# Side chains at the interface of a GrdX minibinder

The target is the GrdX protein from Bacillota: MKELIVTNNPLVNEKFNAVMDVEYREVDFLGILEVMRDRIHSGHKLLTHPLSSSLKPNETPYKSAILSAKSFGSVDFESLSIIESSIESTKKFQRDKKTPNWSPNCLEDFQVIDSSVIEQAVDMKKHM

The starting binder is: GPERVAEERARYDRLTERARASLSEEDFEDLRSLALYVGRRRFEHDAGVKFEDMTDEDFEMFLEPFVNLYEMMVEDFINA

Folding the sequences together gives this model.
């Protein structure tokens, strides 16, 4: 069973859909964190941290995370704590400053950065 | 070459003056930090080398795309 990528990033969907299970949702940054939270409540564990980069959650519209392939039958508290903290942080940053209406070239760059974080995480797990 | 590097540095300086004139100090620092981070990560992805391992030739290849990114971010940030 393949690990699950949860993402709103179309580049991650294109790149990984054939080789991993990808849940791709056309939602904003907060929306995709909420999808991750739903999966955690279903018993999946976070394998990556959703706010791990220097990009602030009000700056980039894109986020991807890797979750465990299987449900563990109960809610993982560490994952839940991380995702709830990430949601609260995102709400705070977005209240303080709106995401700019980025031009298409800037959006592409944000997609590439998010994809590269996932690529690195996938490569590391292959060697473990 | 050196002439192209000088042109791009001059573009960067003009964009920086525009950003400083339009933004608070905090917003300017946020914009500059964001542009540098995105530019670094994009270069590392495209070139396949770490930013700290950049040669002078790598810097020439990096500079114009970075200043183009910076220009777009300055425009998008100011007009947000």
């Amino acid at each position: 069973m393949k690990e699950l990528i949860v993402t709103n990033n179309p580049l991650v969907n294109e790149k990984f859909n054939a080789v991993m299970d990808v849940e791709y949702r056309e939602v904003d940054f907060l929306g995709i964190l909420e999808v991750m939270r739903d999966r955690i409540h279903s018993g999946h564990k976070l394998l990556t941290h959703p706010l791990s980069s220097s990009l602030k959650p009000n700056e980039t519209p894109y986020k991807s995370a890797i979750l465990s392939a299987k449900s563990f039958g109960s809610v993982d508290f560490e994952s839940l704590s991380i995702i709830e903290s990430s949601i609260e942080s995102t709400k705070k940053f977005q209240r303080d400053k709106k995401t700019p209406n980025w031009s298409p070239n800037c959006l592409e760059d944000f997609q590439v950065i998010d994809s590269s974080v996932i690529e690195q995480a996938v490569d590391m797990k292959k060697h473990m | 070459g050196p002439e192209r590097v000088a042109e791009e540095r001059a573009r960067y300086d003009r964009l920086t003056e525009r950003a400083r004139a339009s933004l608070s100090e905090e917003d300017f620092e946020d914009l500059r930090s964001l542009a540098l981070y995105v530019g670094r990560r994009r270069f590392e992805h495209d070139a396949g080398v770490k930013f700290e391992d950049m040669t002078d030739e790598d810097f020439e290849m990096f500079l114009e795309p970075f200043v183009n990114l910076y220009e777009m971010m300055v425009e998008d940030f100011i007009n947000a």

All structures and outcomes here are computed predictions, and no binding was measured.

## The helix 2 face and neighbouring helix 3

Problem: What does H45I do on the binder's helix 2?

Solution: It is expected to enhance affinity greatly, and this design becomes the baseline for the next step. His45 touches only target Val112, whereas Ile45 also reaches Ile113 and Ser116. A branched hydrocarbon probably suits this largely nonpolar patch of target helix better than a polar ring does.

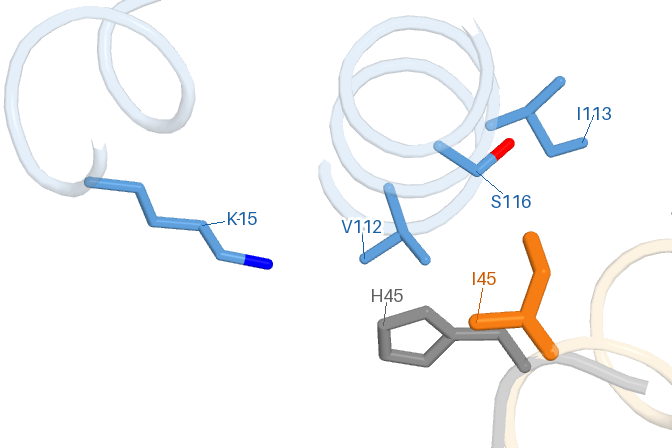
H45I beside target Val112, Ile113 and Ser116, with the old side chain gray, the new one orange and target residues blue. These views use one predicted model apiece and draw its polar contacts as dashes; the text goes by what most predictions agree on, which may be fewer bonds.

Problem: How does M73E, on binder helix 3, compare?

Solution: It is expected to hurt badly, so Met73 stays. Methionine lies against target Trp102 and Phe110, while glutamate keeps only Trp102, and binder Asp76 loses its packing against target Ser103. Placing a charge among these aromatic rings is likely costly.

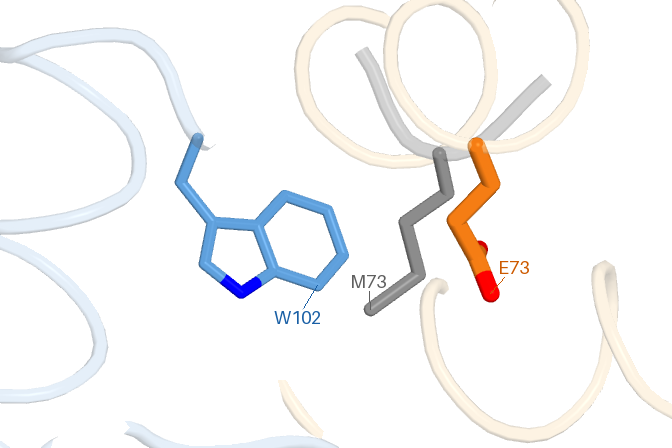
M73E near target Trp102, with the old binder overlaid on the new pose.

Problem: What happens when both helices change, with Y37I/M73Y?

Solution: The pair is expected to reduce affinity sharply and is dropped. Tyr37 covers target loop residues Ser54 and Leu55, but the shorter Ile37 meets only Ser54. Tyr73 keeps methionine's contacts with target Trp102 and Phe110, adding Cys106 and a hydrogen bond to Asp109. This step alone cannot assign the loss to either replacement.

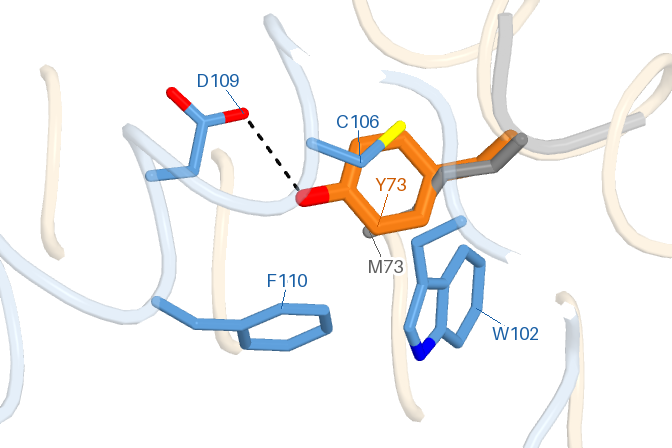
M73Y among target Trp102, Cys106, Asp109 and Phe110.

Problem: What is the effect of L34F on helix 2?

Solution: It is expected to hurt considerably, and Leu34 is retained. Both side chains contact target Glu59, Trp102 and Phe110, and phenylalanine adds Leu55. Nearby, binder Val38 trades target Asp109 for Phe110. The ring may be too bulky for a space that leucine already fills, so an added contact need not mean a better fit.

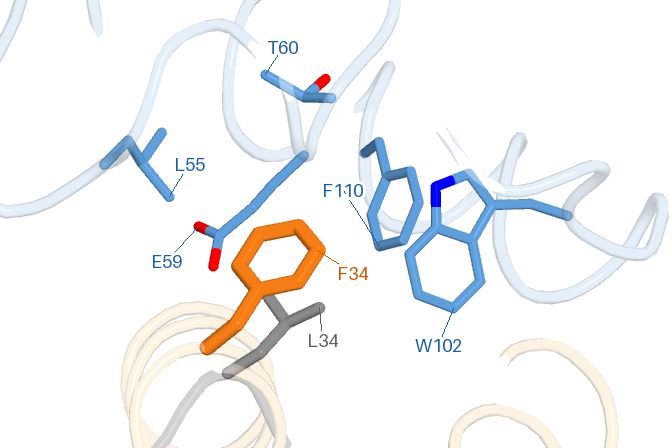
L34F with target Leu55, Glu59, Thr60, Trp102 and Phe110.

## The binder's tail and the middle of the interface

Problem: How does the binder fare with E8L/A80Q?

Solution: This step is expected to help, and both replacements enter the baseline. Position 8, on helix 1, has no lasting target contact as either glutamate or leucine. At the binder's tail, Gln80 rests against target Pro100, as alanine does. These contacts do not explain the gain, and neither replacement is tested alone.

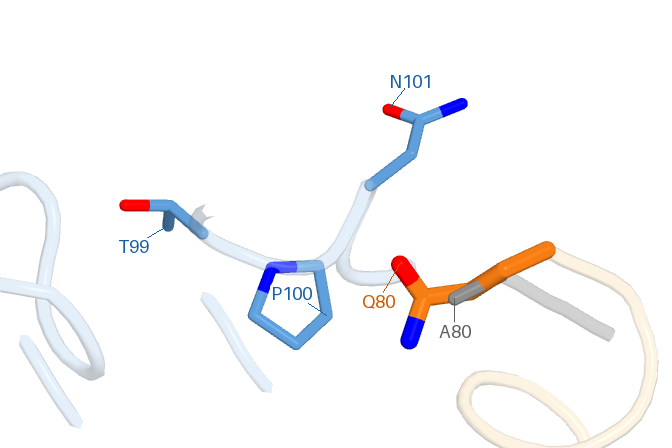
A80Q beside target Thr99, Pro100 and Asn101.

Problem: What follows from V38A/L69V, on helices 2 and 3?

Solution: Together they are expected to reduce affinity greatly, and neither is kept. Val38 sits against target Asp109 and Ile113, and Leu69 grazes Cys106 and Asp109. Neither smaller residue holds a consistent contact. The binder shifts, separating its Met72 from target Asn105 and its Met73 from Phe110. The lost bulk probably helps seat the helices, though each position's share is unknown.

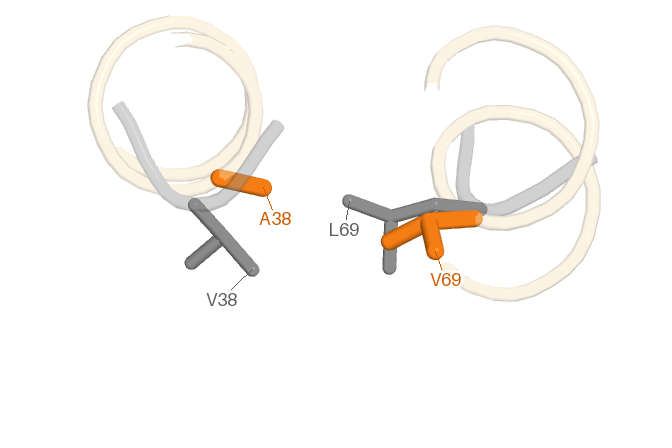
V38A/L69V with the old binder overlaid on the new pose and no target residue near enough to draw.

## Along the target's Lys97 loop and adjoining helix

Problem: Does D27E, on helix 2, make a difference?

Solution: It is expected to leave affinity about the same, so Asp27 stays. Aspartate forms a salt bridge with target Lys97, while the longer glutamate finds no stable partner. That bridge appears to contribute little, as is common for charge pairs that compete with water.

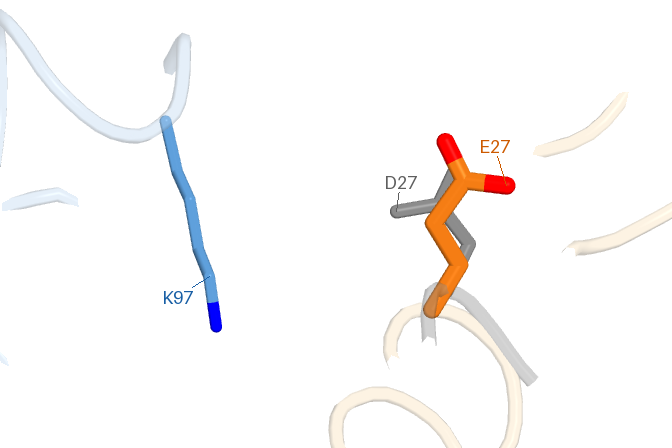
D27E near target Lys97.

Problem: What about L69F on helix 3?

Solution: This replacement is expected to hurt and is set aside. Leucine only brushes target Cys106 and Asp109, whereas phenylalanine presses against Asp109. Binder Arg42 then loses its packing with Asp109, and binder Met73 loses target Phe110. The larger ring may gain its contact at its neighbours' expense.

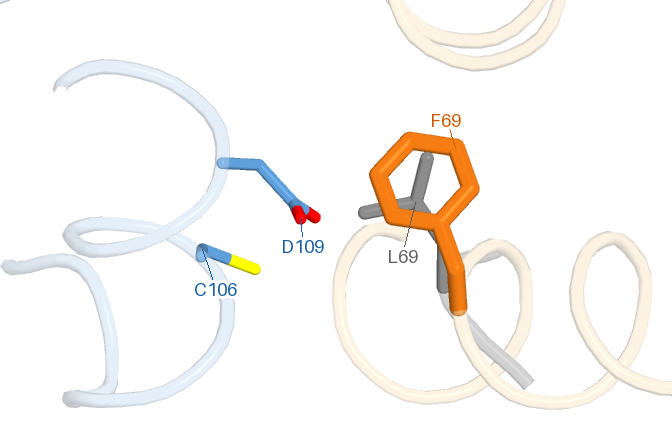
L69F beside target Cys106 and Asp109.

Problem: What does F77M do, farther along that helix?

Solution: It is expected to enhance affinity and joins the baseline. Before this step, Phe77 touches only target Pro100, while Met77 reaches both Pro100 and Trp102. A flexible nonpolar chain can plausibly settle against these loop residues more easily than a rigid ring.

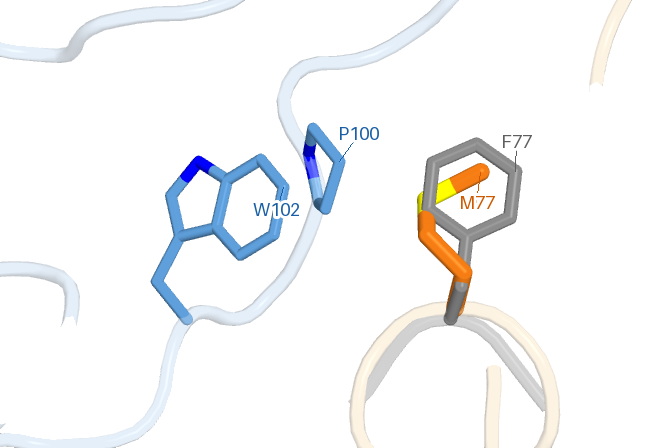
F77M with target Pro100 and Trp102.

Problem: How does M72D, also on helix 3, turn out?

Solution: It is expected neither to help nor to hurt, and Met72 remains. Methionine leans against target Asn105, and aspartate hydrogen-bonds to the same residue. This position seems to accept either kind of interaction.

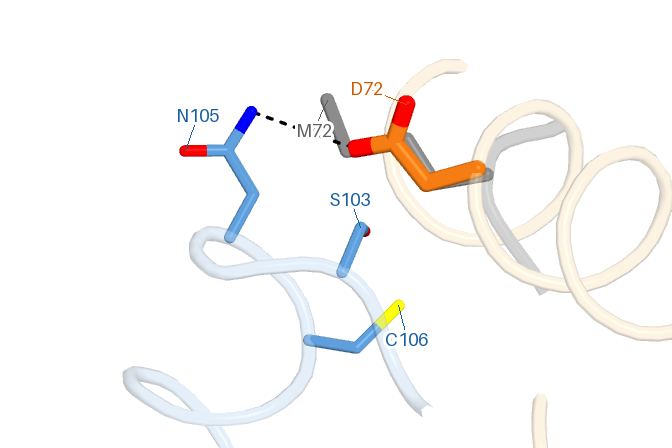
M72D near target Ser103, Asn105 and Cys106.

Problem: What comes of I45V/D76N, on helices 2 and 3?

Solution: The combination is expected to hurt severely, leaving the baseline as it is. Val45 keeps target Val112 but gives up Ile113 and Ser116. Asp76 lies against target Trp102 and Ser103, hydrogen-bonding to the serine's backbone and side chain. Asn76 keeps Trp102 but bonds to the Asn101 backbone instead. Binder Gln80 loses its own baseline bond to that backbone, and binder Met77 loses Trp102. Either replacement, or both, could be responsible.

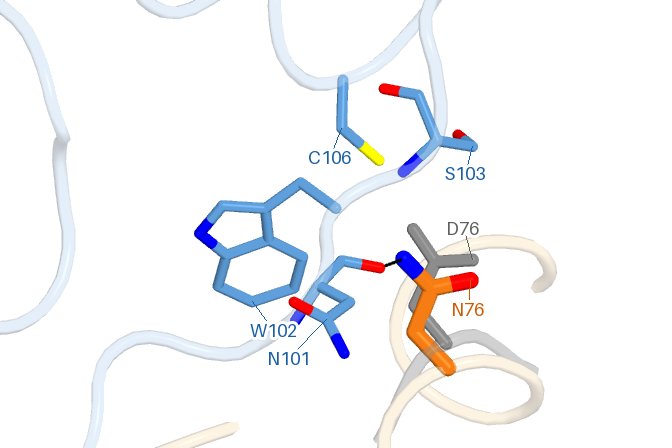
D76N among target Asn101, Trp102, Ser103 and Cys106.

Problem: What does the charge reversal E26K do on helix 2?

Solution: Predicted affinity is essentially unchanged, and Glu26 is kept. Glutamate touches target Lys97, while lysine makes no persistent contact, and the salt bridge from binder Asp30 to target Lys56 also disappears. Neither interaction looks essential here.

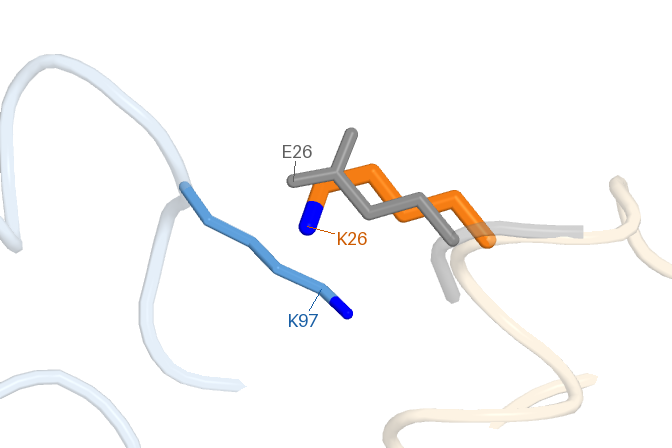
E26K near target Lys97.

Problem: How does D76G affect the design?

Solution: It is expected to reduce affinity, so Asp76 stays. Glycine merely skims target Pro100, Asn101 and Trp102, and the hydrogen bonds to Ser103 vanish. Binder Gln80 loses its bond to Asn101, although binder Glu26 gains a salt bridge with target Lys97. Asparagine also loses the Ser103 bonds, which suggests that they matter, and glycine may additionally loosen helix 3.

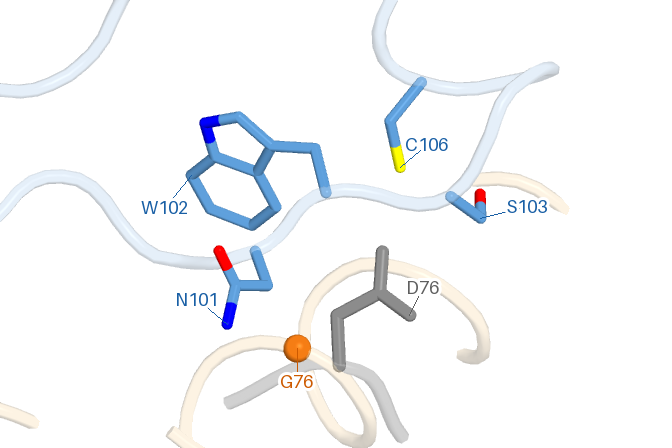
D76G with target Asn101, Trp102, Ser103 and Cys106.

Problem: What is the outcome of R42H on helix 2?

Solution: It is expected to hurt greatly and is not adopted. Arg42 forms a salt bridge with target Asp109 and lies along Val112, while histidine maintains neither contact. Binder Val38 also loses Asp109, and binder Asp30 loses its bridge to target Lys56. Shorter and mostly uncharged, histidine probably lacks both the reach and the charge for this site.

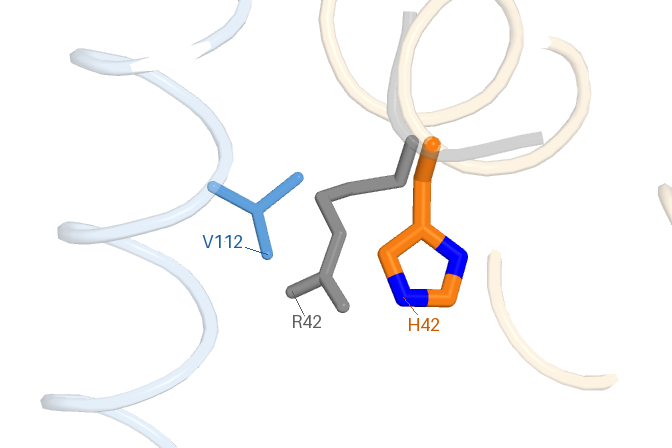
R42H near target Val112, with the old binder overlaid on the new pose.

Problem: What does M73Y do by itself?

Solution: It is expected to make little difference, and Met73 is retained. In this baseline methionine contacts only target Trp102. Tyrosine adds Cys106, Phe110 and a hydrogen bond to Asp109, with no evident net benefit. This points to Y37I as the likely source of the loss in Y37I/M73Y, although the baseline has since changed.

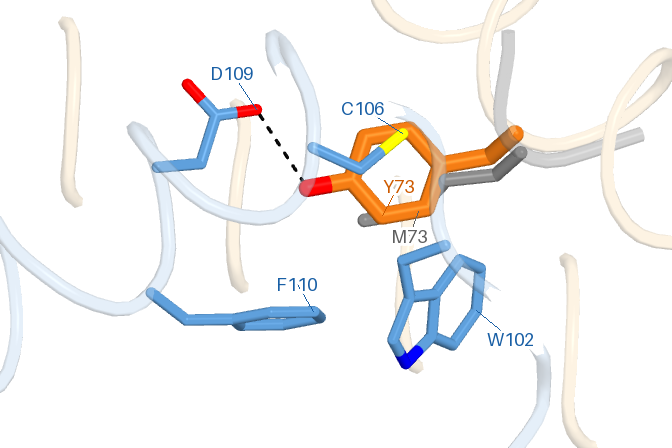
M73Y beside target Trp102, Cys106, Asp109 and Phe110.

Problem: How does E26L, on helix 2, compare?

Solution: It is expected to reduce affinity, so Glu26 remains. Leucine loses the contact with target Lys97, but so does the tolerated lysine, so that loss does not explain the result. The position may simply prefer a polar side chain.

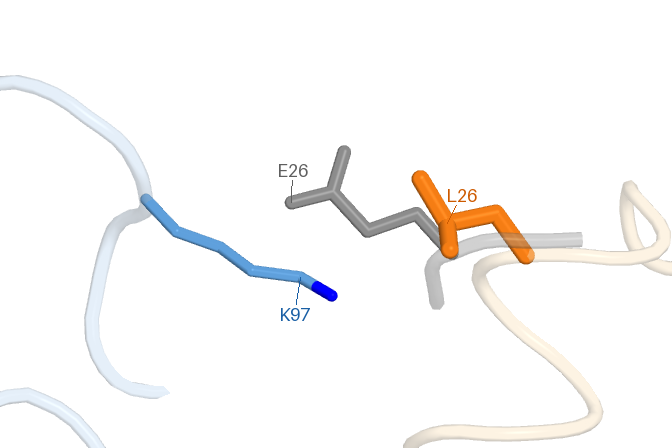
E26L near target Lys97.

## The whole interface

The best design carries E8L/H45I/F77M/A80Q. Together these replacements are expected to enhance affinity greatly over the start, and the interface is predicted with confidence.

Its sequence is: GPERVAELRARYDRLTERARASLSEEDFEDLRSLALYVGRRRFEIDAGVKFEDMTDEDFEMFLEPFVNLYEMMVEDMINQ

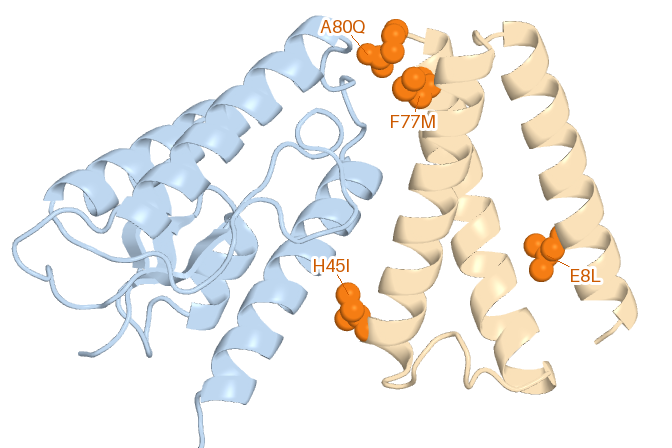
The final complex, with the target pale blue, the binder pale orange and side chains that differ from the start as orange spheres.

On binder helix 2, the predictions favor closely fitted nonpolar side chains: Leu34 against target Trp102 and Phe110, and Ile45 across Val112, Ile113 and Ser116. They also favor the long, positive Arg42 opposite target Asp109. Binder Tyr37 and Val38 look worth keeping, though that evidence comes from paired replacements.

On helix 3, they favor flexible Met77 against target Pro100 and Trp102, Asp76 hydrogen-bonded to target Ser103, and a large uncharged residue, methionine or tyrosine, at position 73. Binder Leu8 and Gln80 are supported only as a pair, while positions 27 and 72 tolerate the alternatives tried.

The predictions argue against a negative charge at binder position 73, phenylalanine at 34 or 69, histidine at 42 or 45, glycine at 76 and leucine at 26.